Interviewer: The target is the host range and adsorption protein, with this sequence: MITLKKAGGIGRSLAILWAWERLEKPDDFDDWTEWANHVDRIMDDSELDERLVLSNGEPIGYIAYDFGECIHRIGTIMNISMMVMKPGHKMTREVWSAIRERAVHESCSWVARGQHLPGGHMKTIYTEV

The starting minibinder is: MIDDEFKGVLFYLNEKDRKEALKIVTKMIRVYDKLDQGYSEELLKELEELKKKLREVQARAKQ

Modelled complex:
């Protein structure tokens, strides 16, 4: 059973360390600690809802999101700003279903997430709920 | 259950200590999830023992 639980500072720290393991360090930062503190500060300054993804009580992922609207579609959008899976895990249909259920609970019509593209580009994917 | 005691501390650990800390934090999260399902003095003791272990990792790293 997939559940979304409030991450807290320790859950966010876990997610940052997962990203540290999975990603290449961005060039703007001298080391990973500097990057981790940068992310932690951004999240402290945000109003994002931060959740751990639990599979039968086991932490396997993290999401951070807020809610908004855009001029191109009707309804509230759940905007996912950070999404990290534990190394060795991926975004399964069950994990995605739990996120969509959260969006429905919050009366959203859409979930928006970023997808990294070659060459440092990014696109936003909108999924109707 | 927000716990600020260890916020940011893990980012300063070397690779070996960081991997040990990740295992401890993972266990702490399992215990927090079980406590959300019902109060248990045994789970609270387990949580405190895990916190103690994490503090020991932190203390060792500071030297």
């Amino acid at each position: 059973m997939i559940t979304l639980k409030k991450a807290g500072g320790i859950g966010r720290s876990l997610a940052i360390l997962w990203a540290w393991e999975r990603l290449e360090k961005p060039d703007d930062f001298d080391d990973w600690t500097e990057w981790a503190n940068h992310v932690d500060r951004i999240m402290d300054d945000s109003e994002l809802d931060e959740r751990l993804v639990l599979s039968n009580g086991e932490p396997i992922g993290y999401i951070a999101y807020d809610f908004g609207e855009c001029i191109h579609r009707i309804g509230t959008i759940m905007n996912i700003s950070m999404m990290v899976m534990k190394p060795g895990h991926k975004m399964t249909r069950e994990v995605w279903s739990a996120i969509r259920e959260r969006a429905v609970h919050e009366s959203c019509s859409w979930v928006a997430r970023g997808q990294h593209l070659p060459g440092g580009h990014m696109k936003t994917i909108y999924t109707e709920v | 259950m927000i716990d600020d005691e260890f916020k940011g501390v893990l980012f300063y650990l070397n690779e070996k200590d960081r991997k040990e800390a990740l295992k401890i934090v993972t266990k702490m999260i399992r215990v927090y999830d079980k406590l959300d399902q019902g109060y248990s003095e045994e789970l609270l003791k387990e949580l405190e023992e895990l916190k103690k272990k994490l503090r020991e990792v932190q203390a060792r790293a500071k030297q």

Designer: All structures and binding effects here are computed predictions rather than measurements.

Interviewer: The first design makes F6→Y and V25→I. Binder loop residue F6 rests on target I10, and helix residue V25 on target I10 and L14. What happens?

Designer: Predicted affinity is essentially unchanged, so the start remains the parent. I25 keeps valine's partners, suggesting room for an extra carbon, while Y6 only grazes I10.

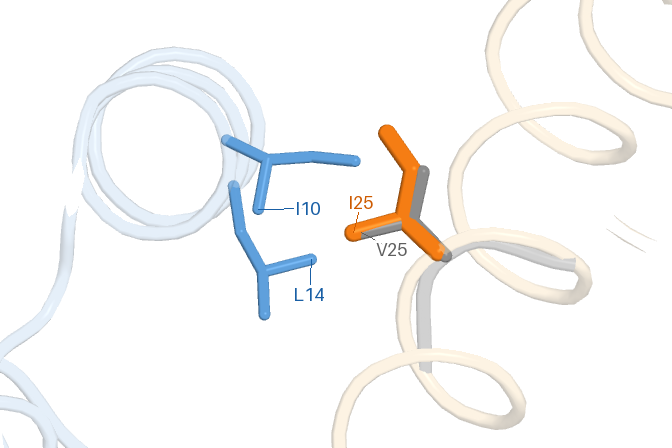
V25→I beside target I10 and L14, with the old side chain gray, the new one orange and target residues blue. Only one of the repeated predictions is pictured each time, with dashes for its possible hydrogen bonds; a bond that most other predictions lack is treated as absent in the text.

Interviewer: What about F11→M with D33→G? Loop residue F11 contacts target S13, I16, L17, W20, A36 and D40, while helix residue D33 pairs with target K5 and touches L54.

Designer: Predicted affinity falls sharply. M11 retains only I16, W20 and A36, and G33 has no lasting contact. Either the reduced packing or the missing salt bridge could be responsible.

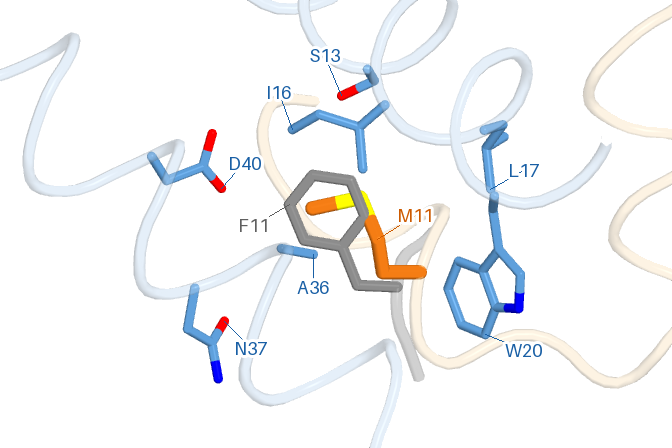
F11→M among target S13, I16, L17, W20, A36 and D40.

Interviewer: Next are K7→S and L22→F. In the loop, K7 forms salt bridges with target D40 and D44, near R12; on the helix, L22 touches target L17.

Designer: This is predicted to weaken binding. S7 just touches target G9, and F22 shifts to target L14 and W18. Binder D33 also loses target K5, so lost charge pairing is a plausible cause.

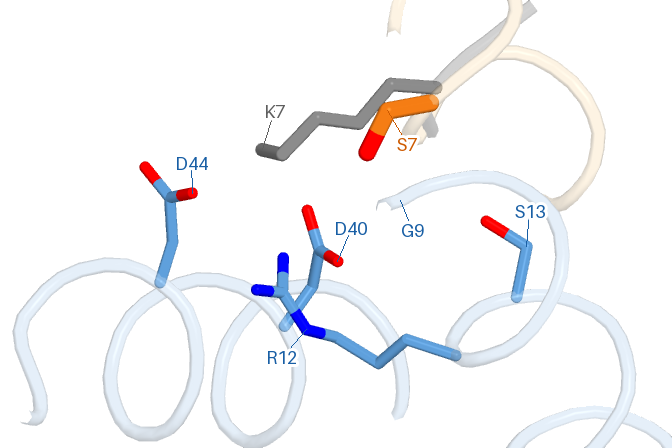
K7→S with target G9, R12, D40 and D44.

Interviewer: And Y12→N with R30→K? Loop residue Y12 lies against target T33 and hydrogen-bonds to N37; helix residue R30 pairs with target E58.

Designer: Predicted affinity rises, making this the parent. K30 keeps the salt bridge, and N12 only brushes its neighbors. Binder L10 and F11 gain backbone hydrogen bonds to target W32, so shedding the ring may let the loop settle better, though neither mutation is isolated.

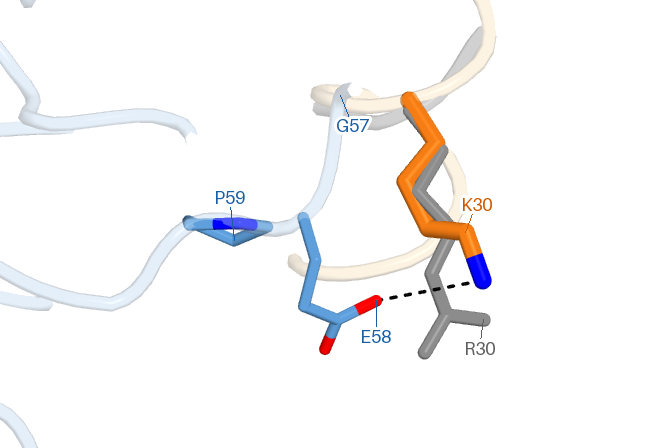
R30→K beside target G57, E58 and P59.

Interviewer: Take L13→M and D36→Y. Loop residue L13 has no steady target partner; helix residue D36 pairs with target K5.

Designer: The pair is computed to be strongly unfavorable. M13 finds no partner, and Y36 leans on K5 but cannot offset its charge, which probably matters. The loop's bonds to target W32 also disappear.

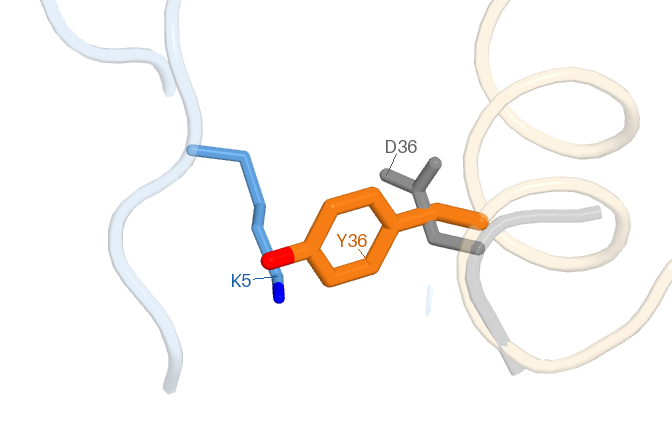
D36→Y next to target K5.

Interviewer: How about D3→A and R18→Y? D3 skims target G9, and helix residue R18 lies against target L17 and W32.

Designer: There is a large fall in predicted affinity. A3 is out of contact. Y18 keeps L17 and hydrogen-bonds to target E21, but leaves W32, as does binder L10. Arginine's flexible chain may suit that tryptophan better.

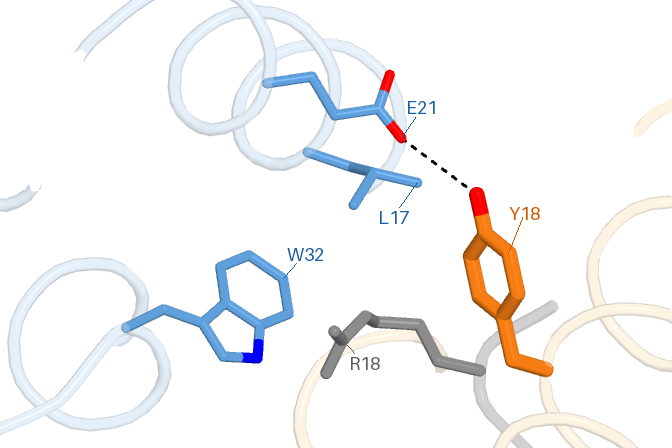
R18→Y with target L17, E21 and W32.

Interviewer: Consider I2→R and K30→W. I2 lightly touches target G8, and K30 has its salt bridge to target E58.

Designer: Predicted binding stays about level, and the parent stands. R2 makes no stable contact, while W30 rests on target G57. The E58 salt bridge appears dispensable.

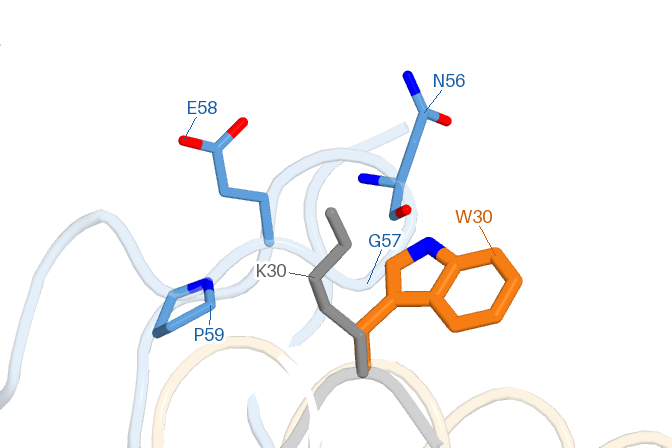
K30→W near target G57, E58 and P59.

Interviewer: What of I29→L with D36→M? Helix residue I29 nestles against target I10, L52 and P59, and D36 pairs with target K5.

Designer: They are predicted to weaken binding greatly. L29 keeps L52 and P59 but misses I10, and M36 has no steady partner. Leucine's different branching, the lost charge, or both may explain it.

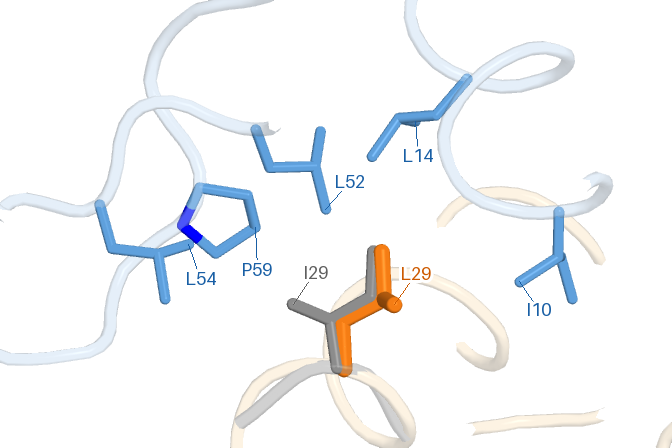
I29→L among target I10, L52 and P59.

Interviewer: Now L13→Y and K30→N, replacing a leucine without steady target contact and the lysine paired with target E58.

Designer: Predicted affinity falls steeply. Y13 stays unengaged, N30 hydrogen-bonds to target G57's backbone, and the loop loses its bonds to target W32. Both replacements of L13 coincide with that loss, so it may support the loop's shape.

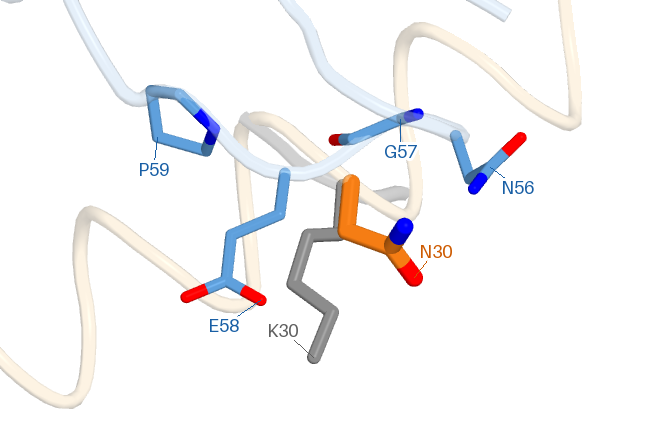
K30→N near target G57 and E58.

Interviewer: And F11→E with N12→H? F11 now contacts target S13, I16, A36, N37 and D40, with backbone bonds to W32 and T33. N12 grazes target T33 and N37.

Designer: That is computed to be highly unfavorable. E11 and H12 contact only T33, and binder K7 loses target D40. A negative charge so near D40 is probably repelled, though histidine may contribute.

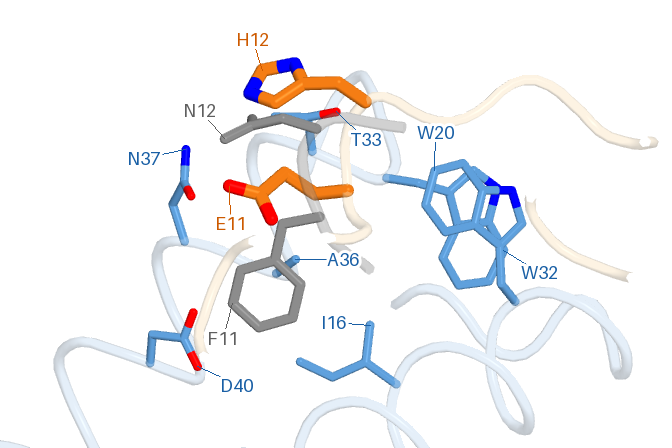
F11→E and N12→H with target W32, T33, N37 and D40.

Interviewer: Then D3→N and L10→V. D3 skims target G9; loop residue L10 sits against target S13 and L17, with a backbone bond to W32.

Designer: Predicted affinity falls. N3 brushes target I10, while V10 hardly reaches S13 and L17, and the W32 bonds go. Valine may be too short to seat the loop.

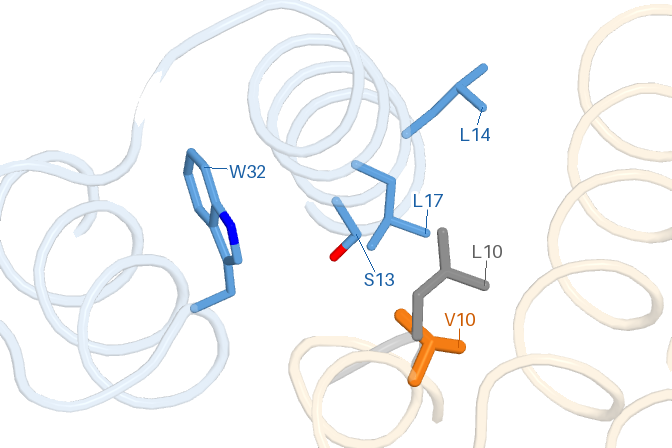
L10→V with target S13, L17 and W32.

Interviewer: What about D3→K and L10→K, replacing the same residues by target G9 and by target S13, L17 and W32?

Designer: The combination is predicted to weaken binding. Neither lysine holds a contact, binder V9 moves onto target S13, and binder K7 loses target D40. A charge likely suits leucine's partly greasy site poorly.

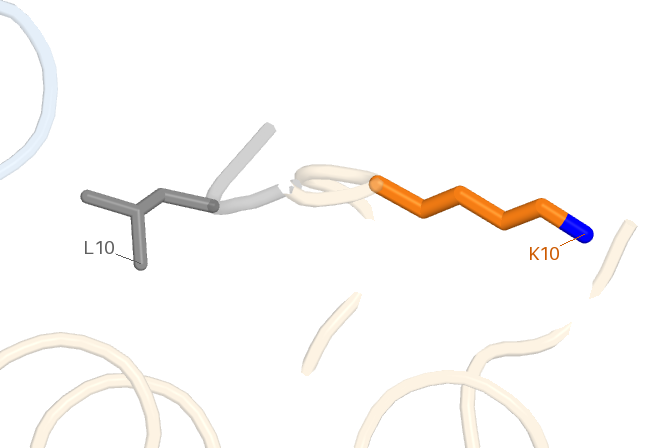
L10→K with the old binder overlaid on the new pose, and no target residue near enough to draw.

Interviewer: Next come K7→L and N12→W. K7 touches target G9 and pairs with D40 and D44; N12 grazes target T33 and N37.

Designer: The computed effect is very unfavorable. L7 keeps only G9, W12 rests on T33, and binder G8 loses its backbone bond to target S13. Leucine cannot pair with the acids, and tryptophan may displace the loop.

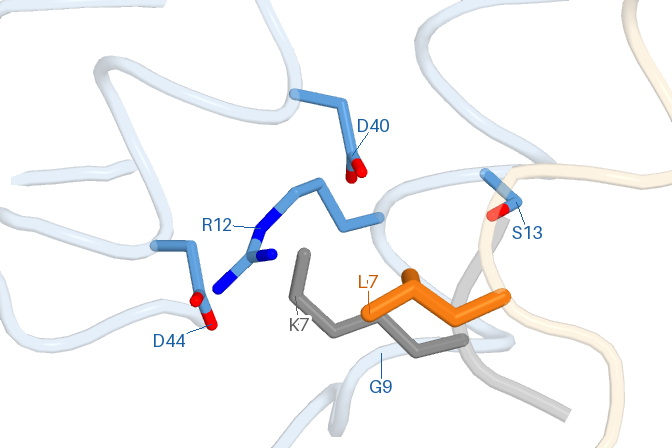
K7→L with target G9, R12, D40 and D44.

Interviewer: How do M1→I and G8→S fare? M1 has no regular partner, and binder G8 makes that backbone bond to target S13.

Designer: Predicted affinity falls. I1 remains free, and S8 hydrogen-bonds to target D40 instead of S13, while the loop's W32 bonds vanish. Glycine's flexibility may be what lets this loop fit.

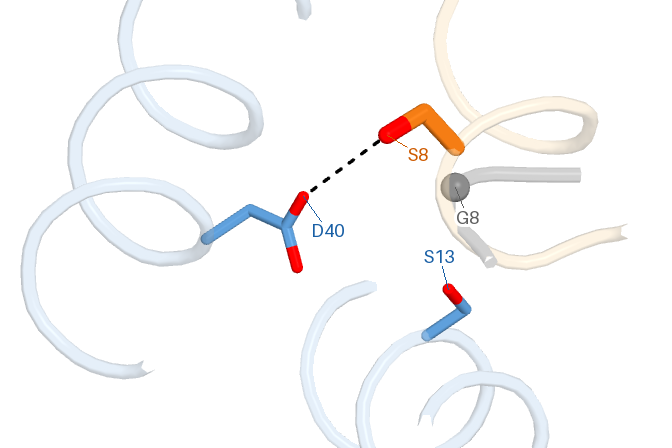
G8→S with target S13 and D40.

Interviewer: And V9→T with I29→Q? Loop residue V9 brushes target S13; I29 lies against target I10, L52 and P59.

Designer: These are predicted to weaken binding considerably. T9 loses contact, and Q29 trades I10 for target L14. A polar amide probably suits this hydrophobic patch badly, although the loop also loses contacts with S13.

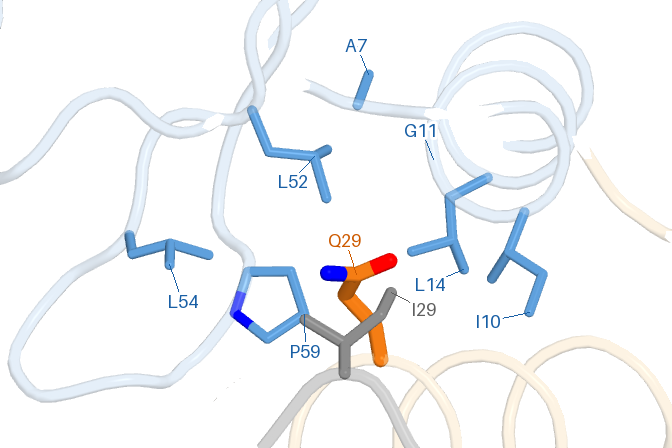
I29→Q among target I10, L14, L52 and P59.

Interviewer: What about F11→N and K30→I? F11 contacts target S13, I16, A36, N37 and D40, its backbone bonded to W32 and T33. K30 pairs with target E58.

Designer: The pair is predicted to strengthen binding and becomes the parent. N11 keeps the backbone bonds and A36 contact, and hydrogen-bonds to N37 and D40. I30 only skims target G57, E58 and P59, and binder K7 loses D40. A neutral amide plausibly complements these polar neighbors better than phenylalanine, methionine or glutamate, though I30 may share the credit.

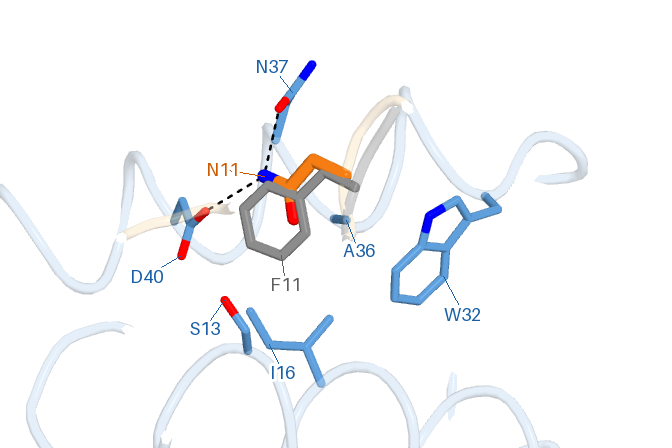
F11→N with target W32, A36, N37 and D40.

Interviewer: Take I30→K and L35→I. I30 skims target G57, E58 and P59, while helix residue L35 has no steady target contact.

Designer: Predicted affinity falls, so the parent is kept. K30 regains the E58 salt bridge, I35 stays unengaged, and binder D33 loses target G57. The contacts don't clearly explain the decline, but restoring the charge pair does not prevent it.

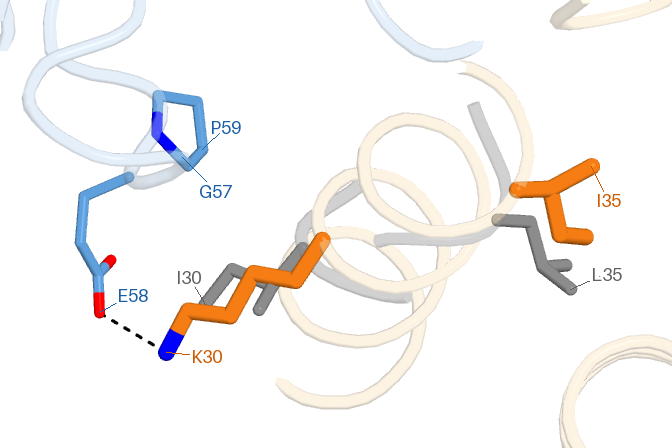
I30→K and L35→I, with target G57, E58 and P59.

Interviewer: Which design is best overall?

Designer: The one carrying F11→N, Y12→N and R30→I, with higher predicted affinity than the start: MIDDEFKGVLNNLNEKDRKEALKIVTKMIIVYDKLDQGYSEELLKELEELKKKLREVQARAKQ

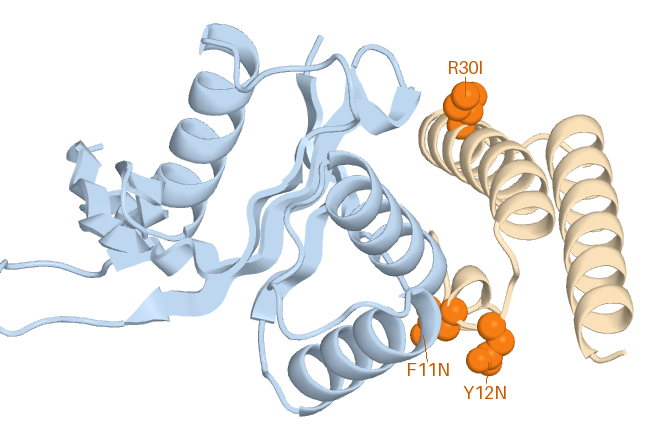
The final complex, with the target pale blue, the binder pale orange and side chains that differ from the start as orange spheres.

Interviewer: What does this target want from a binder?

Designer: Mutations come in pairs, so individual preferences are inferences. In the binder's loop, the predictions favor K7 facing target D44, glycine at 8, and leucine at 10 against target S13 and L17. They favor asparagine at 11 for target N37 and D40, a modest side chain such as asparagine at 12, and backbone bonds to target W32 and T33.

Along the helix, they favor R18 against target W32, and nonpolar L22, V25 and I29 over the patch formed by target I10, L14, L17, L52 and P59. Acidic D33 and D36 complement target K5, whereas position 30 needs no salt bridge.

The predictions argue against removing those acids or K7, placing a negative charge at 11 or a ring at 12, shortening or charging L10, and replacing I29. Even L13, with no steady target contact, seems best left alone.